Reading a nanobody interface on a winged helix-turn-helix regulator

The target is a winged helix-turn-helix transcriptional regulator from Alphaproteobacteria, possibly a single domain of the protein. Its site combines helical surfaces with neighbouring loops and stretches near both ends of the chain. All structures and outcomes here are model predictions, with no experiment behind them.

Target sequence: MTPKGVKAAEIASRIVAAVPDEKEFALLRKSWTVPILALTATPQRFSGIRSDLTTITDRALSASLVRLEEREWIKRDINMSERQPFPTYCAANTGIQINHAIDLRA

Starting nanobody: DVQLVESGGGVVQPGGSLRLSCVASGYTYGLAYTGWYRQAPGKEREKVAHIYRSGNTYYADSAKGRFTISRDESKNTVYLQMNSLRPEDTAAYYCRALDSDRKLFYWGQGTLVTVSS

Backbone model:
């Protein structure tokens, strides 16, 4: 018997106790929210997230990041460690707690 | 569906080493995320390390400096090299992956690691 996959949106239902209100739950249920939060436990470039989620479009990723930033579930920072600074995205606030819940619940 | 099969667990003495393998199959485009987790008796499951498809890695504090996660794409395998093992590392170790195409998370069945004198 092989283990069945669990949809990212279904994991959202299992962690609803970590999400305090209805608007935040609606964001959590969007198809790319949980995958993006899982990939931003450490700071990531747009291009890195895009590459890791091989089927996401640039438009979908951009829209998802805007929504997540608006709710402060992801923080956008400018990495200054290279000659050309570049933005990175990392789970923050409630996004950290959701990332933690992803790790604990299947 | 993605299938994850862990292997490489066993019984070792403190200070010993083990290499765990997680062989993945059944995906079309790739696994965005692969991680190693462990669950000791009576405790909650915890992340040990992960590797993103891009190659970026993360280690829990308990693993830093002793464990190394790596990926061999030609074999569809993610490894966890565990060195300097301690009795506290005794646990069932599980592989977990995210299939980015289907947006599904999968667990393997686990492999047991016992560290004892």
């Amino acid at each position: 018997m092989t283990p069945k996959g669990v949809k990212a949106a279904e994991i959202a239902s299992r962690i609803v106790a970590a999400v305090p209100d209805e608007k935040e739950f609606a964001l959590l249920r969007k198809s790319w929210t949980v995958p993006i939060l899982a990939l931003t436990a450490t700071p990531q470039r747009f291009s890195g997230i895009r590459s890791d989620l091989t089927t996401i479009t640039d438009r979908a990723l951009s829209a998802s990041l805007v929504r997540l930033e608006e709710r402060e579930w992801i923080k956008r920072d400018i990495n200054m460690s290279e000659r050309q600074p570049f933005p990175t995205y990392c789970a923050a606030n409630t996004g950290i707690q959701i990332n933690h819940a992803i790790d604990l619940r299947a | 569906d993605v299938q994850l099969v862990e292997s490489g667990g066993g019984v070792v003495q403190p200070g010993g080493s083990l290499r765990l393998s997680c062989v993945a199959s059944g995906y079309t485009y790739g696994l965005a995320y692969t991680g190693w987790y462990r669950q000791a008796p009576g405790k909650e499951r915890e992340k040990v390390a992960h590797i993103y498809r891009s190659g970026n890695t993360y280690y829990a504090d308990s693993a830093k400096g002793r464990f190394t996660i790596s990926r061999d794409e030609s074999k569809n395998t993610v490894y966890l090299q565990m060195n300097s093992l301690r009795p506290e590392d005794t646990a069932a170790y599980y592989c977990r992956a995210l299939d980015s195409d289907r947006k599904l998370f999968y667990w393997g069945q686990g492999t047991l690691v016992t560290v004892s004198s």

Numbering runs sequentially along each chain, without an antibody scheme. Mutations are always in the binder, and each trial is built on and compared with the incumbent, the best design so far.

Do Y29V and Y106F tend to improve or spoil binding? They are predicted to spoil it. In the starting design, Y29 in CDR1 rests against target T55, and Y106 in CDR3 against target K4 and G5. Valine shortens the first side chain and phenylalanine removes the hydroxyl from the second. The variant cannot be placed reliably on the target, so the cause is unclear.

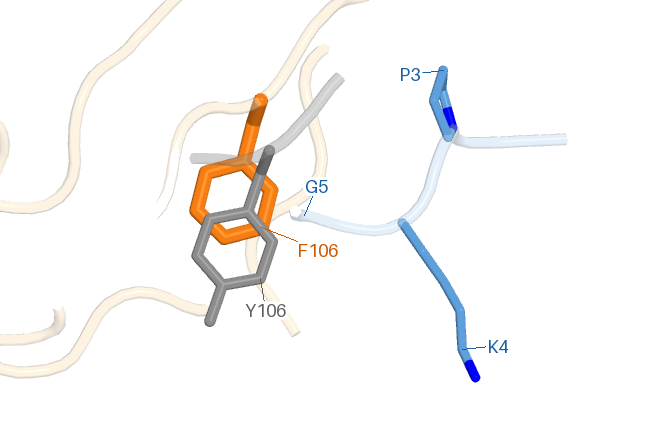
Y106F beside target P3, K4 and G5, with the old side chain gray, the new one orange and target residues blue. Only one of the repeated predictions is pictured each time, with dashes for its possible hydrogen bonds; some don't hold up in repeat predictions, and the text doesn't count them.

What follows for target engagement from N56Y, R96N and L104Q? Probably weaker engagement, by the prediction. N56 in CDR2 hydrogen-bonds to target Q44. In CDR3, R96 bonds to the backbone of target I102, while L104 lies along target G5, V6 and K7. No dependable binding mode emerges; added bulk, a shorter reach or lost hydrophobic packing could each be responsible.

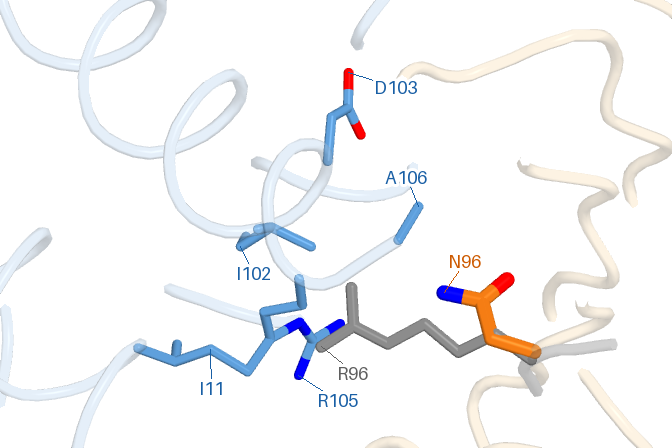
R96N near target I102, D103 and A106.

Are A32G and Y52D a help, a hindrance or neither? A predicted hindrance. A32 in CDR1 touches target L39 and D52, and Y52 in CDR2 bonds to the target backbone from A38 to A41. Glycine gives up a methyl group, and aspartate brings negative charge into the neighbourhood of target D52. Either might explain why the variant's position is uncertain.

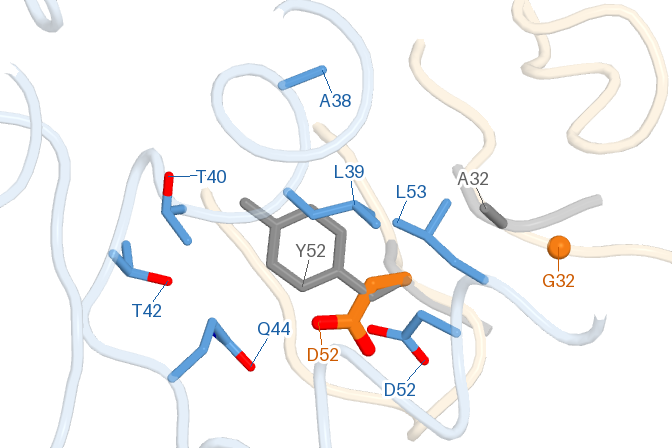
Y52D and A32G, laid onto the earlier design's pose, near target L39, Q44 and D52.

Is there any binding penalty from S100I and K103I? Yes, a penalty is predicted. These CDR3 residues both hydrogen-bond to the target: S100 to target T54 and T55, and K103, backbone to backbone, to target A8. K103 also lies against target S31 and W32. Branched, nonpolar isoleucines may fit these places poorly, but there is no trustworthy complex to inspect.

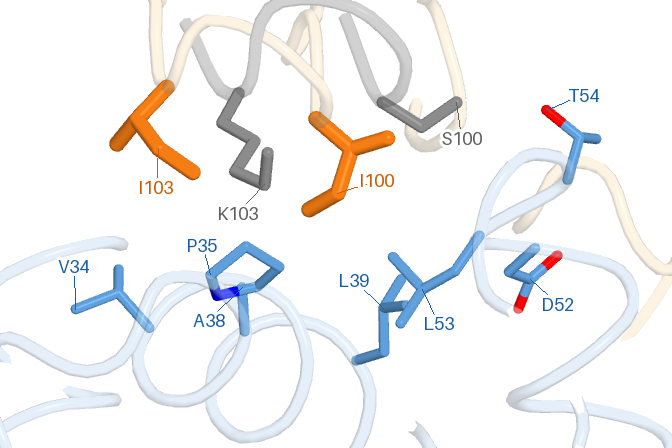
S100I and K103I with target P35, L39, L53 and T54.

Would L104I and Y106Q improve binding or spoil it? The model expects them to spoil it. Both original side chains cover the target's N-terminal loop, between K4 and K7. Isoleucine moves the branch closer to the backbone and glutamine replaces a flat ring with a flexible amide. The docking becomes uncertain, leaving their separate effects unknown.

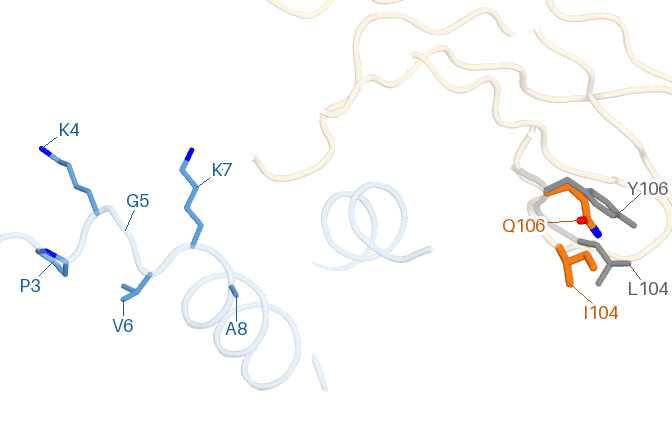
L104I and Y106Q along target residues P3 to A8.

What consequence do D101N and Y106S have for engagement? It is predicted to strengthen. D101 in CDR3 only leans on target T55, whereas asparagine, which can donate a hydrogen bond, also bonds to it. S106 keeps no lasting target contact, so the tyrosine's packing appears dispensable. The binder shifts, and framework R45 replaces K47 in a salt bridge to target D103. Neither mutation can be credited alone, and both enter the new incumbent.

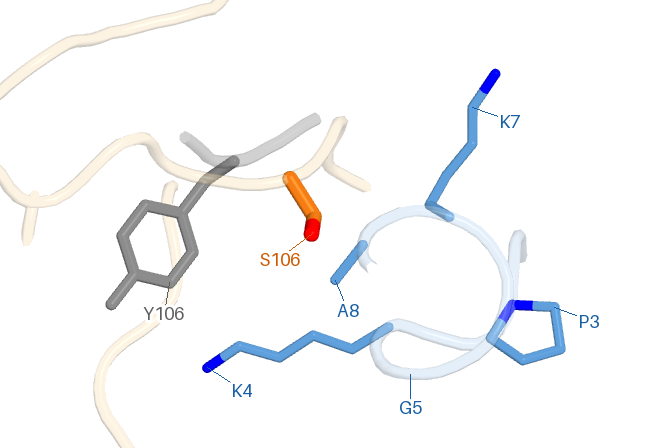
Y106S near target K4, G5 and K7.

What is the verdict on Y33S, Y52T and S100A? A help, in the prediction. Y33 in CDR1 packs against target L104, while serine only grazes target L39. T52 gives up the tyrosine's backbone bond to target L39, and A100 keeps contact with target L53 but loses the serine's bonds to target D52 and T54. These local losses do not explain the gain. Smaller side chains may let the binder settle differently: it moves, and framework Y37 and K47 now press against target D103. All three mutations are carried forward.

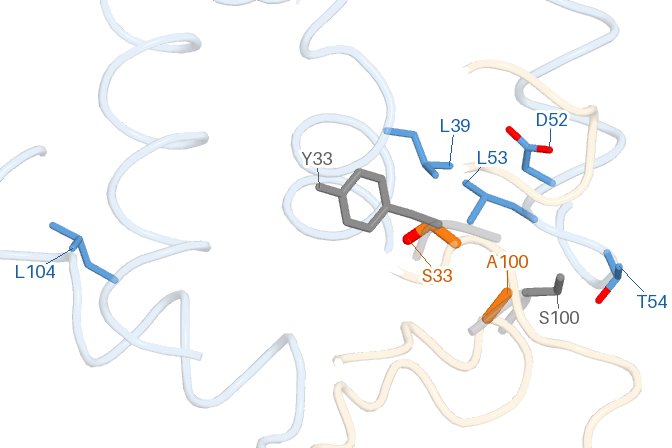
S100A and Y33S with target L39, D52, L53, T54 and L104.

Do A100V and F105W carry a binding cost? Yes, the model predicts one. V100 touches target L53 just as alanine does. F105 in CDR3 sits among target A8, I11, V34, A38, I102 and A106 and pairs its backbone with target V6. Tryptophan retains only target V34, A38 and I102 and loses the backbone bond, suggesting that the larger ring fits this hydrophobic pocket less well, though valine may contribute.

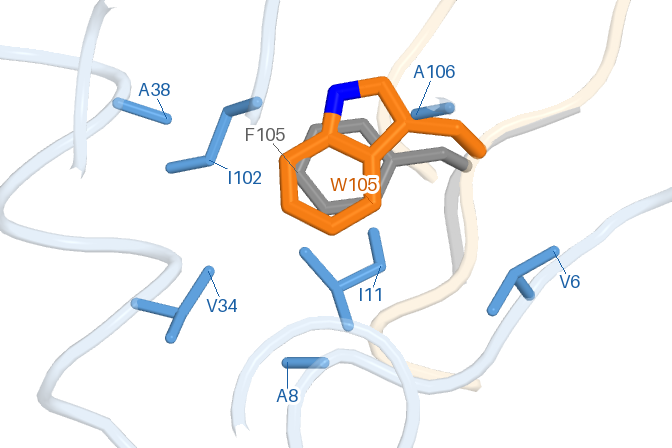
F105W among target V6, I11, V34, A38 and I102.

Are R53S, R102N and K103V apt to improve binding or to spoil it? As modelled, they spoil it severely. R53 in CDR2 bonds to the backbone of target S51 and lies over target D52 and T54. In CDR3, the backbones of R102 and K103 bond to target K7 and A8. Three long, positive side chains disappear together and no credible complex remains, so lost charge and lost packing cannot be separated.

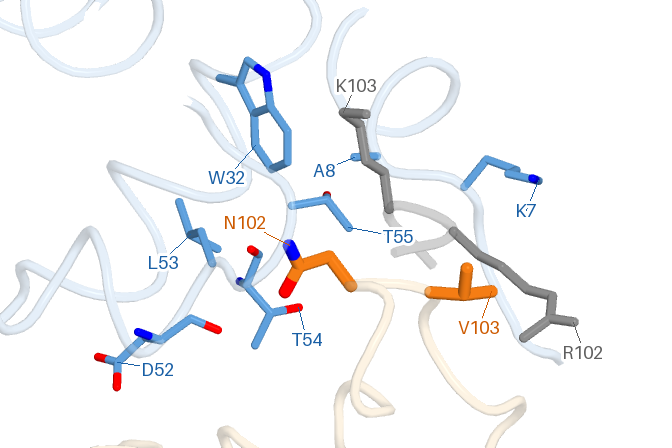
K103V and R102N, laid onto the earlier design's pose, near target K7, A8 and W32.

How does engagement respond to R96Q and L104G? It is predicted to be much weaker. R96 in the incumbent both bonds to the backbone of target I102 and forms a salt bridge with target D103, which neutral glutamine cannot do. Glycine removes the side chain covering target G5 to K7 and may loosen CDR3. The model finds no convincing placement.

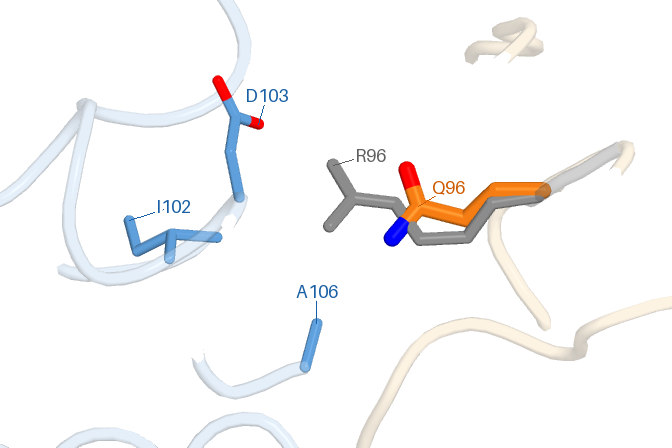
R96Q, laid onto the earlier design's pose, near target I102, D103 and A106.

Do S33L and H50Y help, hinder or do neither? They are predicted to help. S33 only brushes target L39, and H50 in CDR2 hardly reaches target A38 and A41. Leucine now packs against target L39, while tyrosine rests on target A41 and bonds to the backbone of target L39 and A41. A hydrophobic partner and a longer-reaching polar ring plausibly fill this underused patch. T52 also gains a bond to target D52. The pair joins the incumbent.

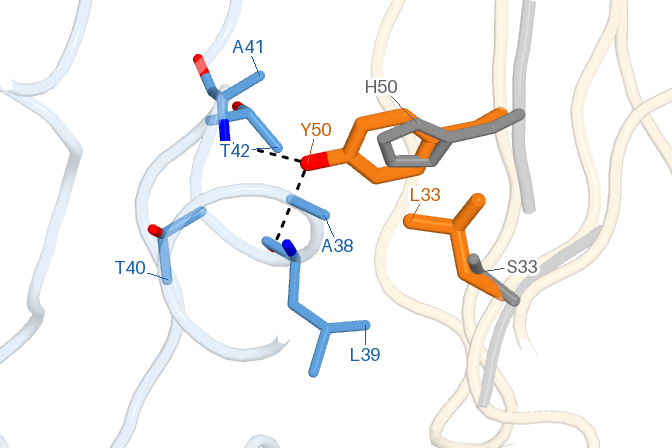
H50Y and S33L beside target residues A38 to T42.

Any penalty for binding with N56I and A100K? Yes, a large predicted one. N56 now bonds to the backbone of target P43 and touches target Q44, and isoleucine has no polar group to offer there. Lysine puts a long, charged chain where alanine meets hydrophobic target L53. Both are plausible mismatches, although the variant's placement is too uncertain to confirm either.

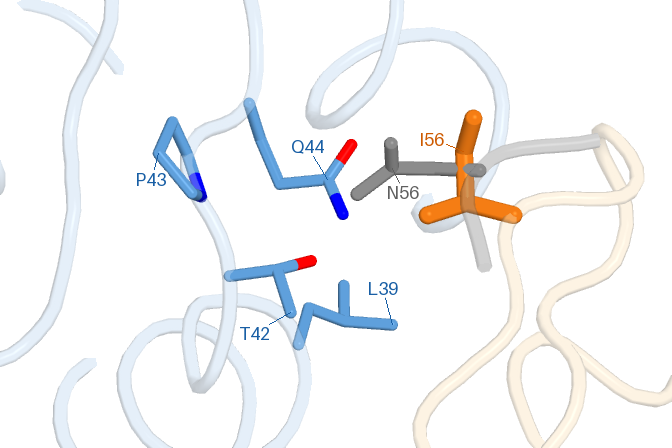
N56I near target T42, P43 and Q44.

Are N56S and A100S likely to improve or spoil binding? The prediction is that they spoil it. S56 trades the bond to target P43 for one to target Q44, and S100 restores the bonds to target D52 and T54. But the binder shifts, costing Y50 its bond to target L39 and T52 its bond to target D52. New hydrogen bonds in one place can apparently be outweighed by losses elsewhere.

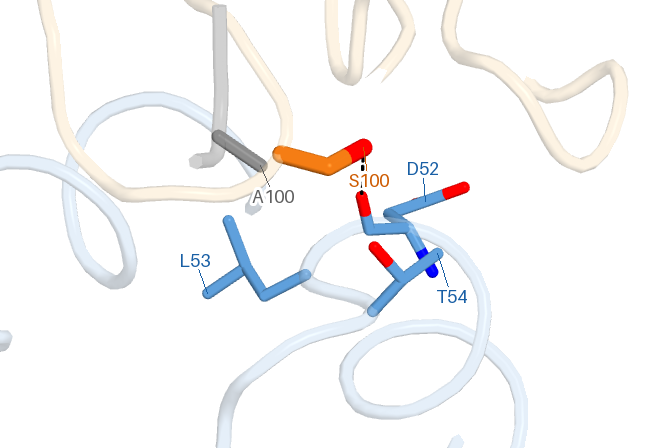
A100S beside target D52, L53 and T54.

What do R96F and L104I mean for engagement? The computed engagement is far weaker. Phenylalanine scarcely touches target D103, losing both the salt bridge and the bond to target I102, and Y37 lets go of target D103 as well. I104 still meets target G5 and K7 but loses target V6. The disrupted polar cluster is the likelier cause, though it is not tested alone.

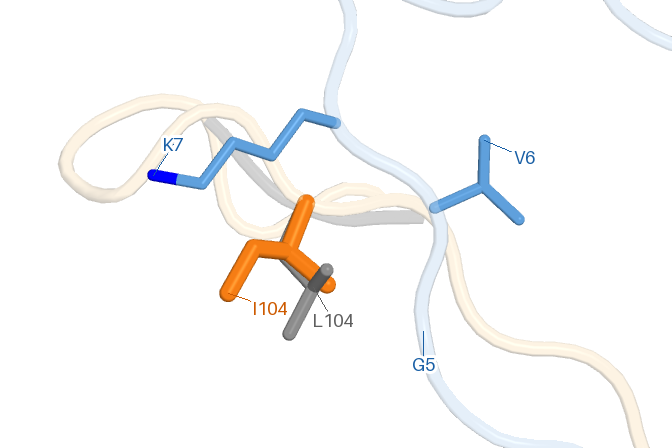
L104I against target G5, V6 and K7.

Help, hindrance or neither: R96G with F105L? A severe hindrance, the model says. G96 makes no sustained target contact, abandoning target I102 and D103. L105 reaches only target I11 and loses the backbone pairing with target V6. A charged anchor and most of the pocket packing vanish together, which probably accounts for the size of the drop.

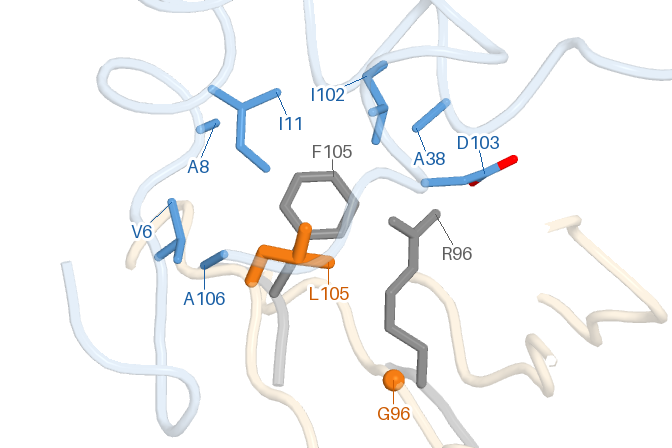
F105L and R96G with target V6, I11, A38, I102 and D103.

Is binding penalized by A32V and Y50K? Heavily, according to the prediction. A32 sits against target D52, where valine may be too bulky. Lysine lacks the rigid ring that lets Y50 cover target A41 while bonding to the nearby backbone. With no reliable complex, both explanations remain tentative.

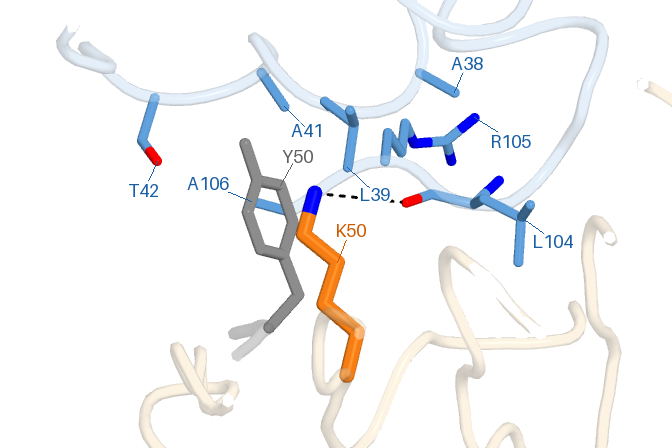
Y50K near target A38, L39, A41 and T42.

Will Y50W and L98W tend to improve binding or spoil it? They are expected to spoil it badly. Tryptophan at 50 stays aromatic but lacks the hydroxyl suited to the backbone of target L39 and A41. L98 in CDR3 rests on target P35, where a double ring needs more room. Crowding is a reasonable guess, since the model cannot settle on an arrangement.

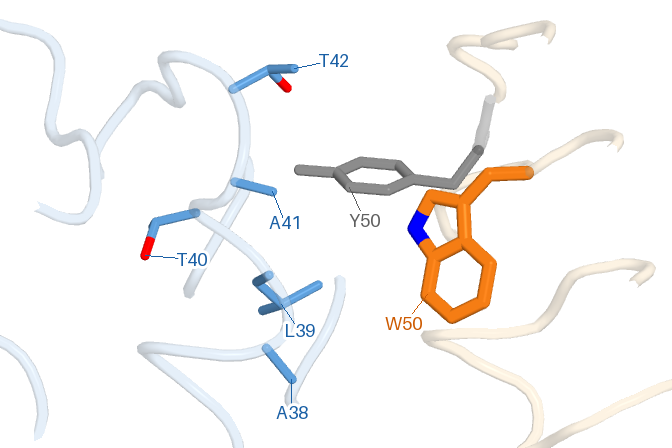
Y50W beside target residues A38 to T42.

What happens to engagement with N56M and F105L? It falls sharply in the prediction. Methionine still touches target Q44 but loses the bond to target P43, and L105 holds no stable target contact. The binder moves, and R96 loses its salt bridge to target D103. Leucine at 105 has now accompanied a large drop with different partner mutations, suggesting that it underfills the pocket.

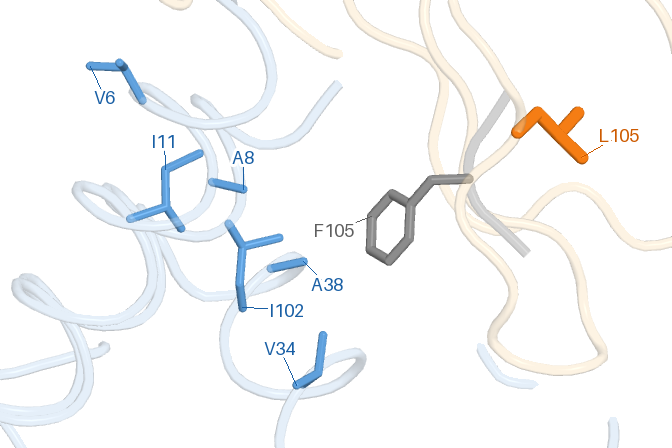
F105L among target V6, I11, V34, A38 and I102.

What verdict do N101P and L104R earn for binding? Neither help nor hindrance, the model predicts. Proline exchanges the asparagine's bond to target T54 for packing on target T55. Arginine keeps contact with target K7 but loses target G5 and V6. These positions seem to tolerate some change, so the earlier setbacks involving binder L104 may owe much to the accompanying mutations. The incumbent stays.

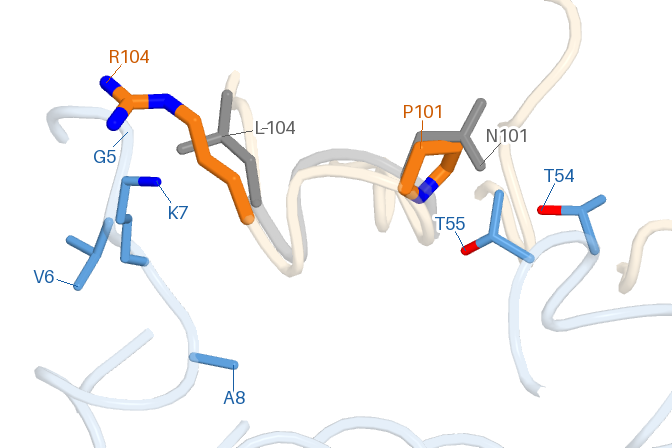
L104R and N101P with target G5 to A8, T54 and T55.

The best design overall is the incumbent established by S33L and H50Y. It is predicted to bind far better than the start, through a confidently modelled interface, and differs from it by Y33L, H50Y, Y52T, S100A, D101N and Y106S.

Final nanobody: DVQLVESGGGVVQPGGSLRLSCVASGYTYGLALTGWYRQAPGKEREKVAYITRSGNTYYADSAKGRFTISRDESKNTVYLQMNSLRPEDTAAYYCRALDANRKLFSWGQGTLVTVSS

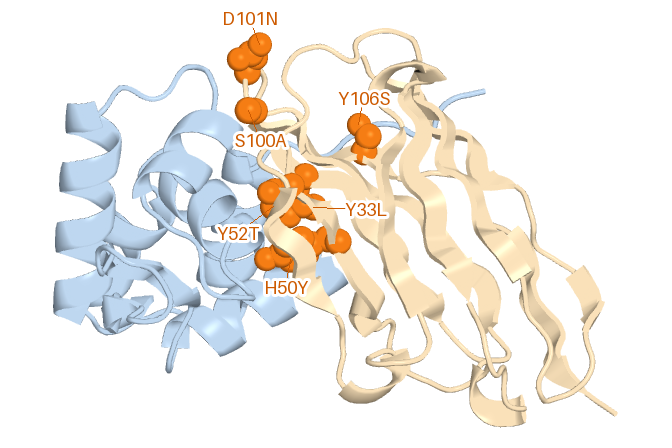
The final complex, with the target pale blue, the binder pale orange and side chains that differ from the start as orange spheres.

The predictions favor two CDR3 anchors: phenylalanine at 105, filling the pocket of target I11, V34, A38 and I102, and arginine at 96, pairing with target D103 alongside framework Y37 and K47. The binder backbone at 103 and 105 should stay paired with target A8 and V6. Around target L39 and A41, the predictions favor leucine at 33 and tyrosine at 50, with small side chains at 32 and 52 beside target D52. Asparagine suits 56, by target P43, and alanine suits 100, against target L53. Positions 101 and 104 look more forgiving, and 106 needs no aromatic ring.

Because mutations always come in groups, these preferences are inferences. The predictions argue against removing the charge at 96, resizing the side chain at 105, replacing the tyrosine at 50, adding bulk at 100, or gaining local hydrogen bonds at the expense of the overall fit.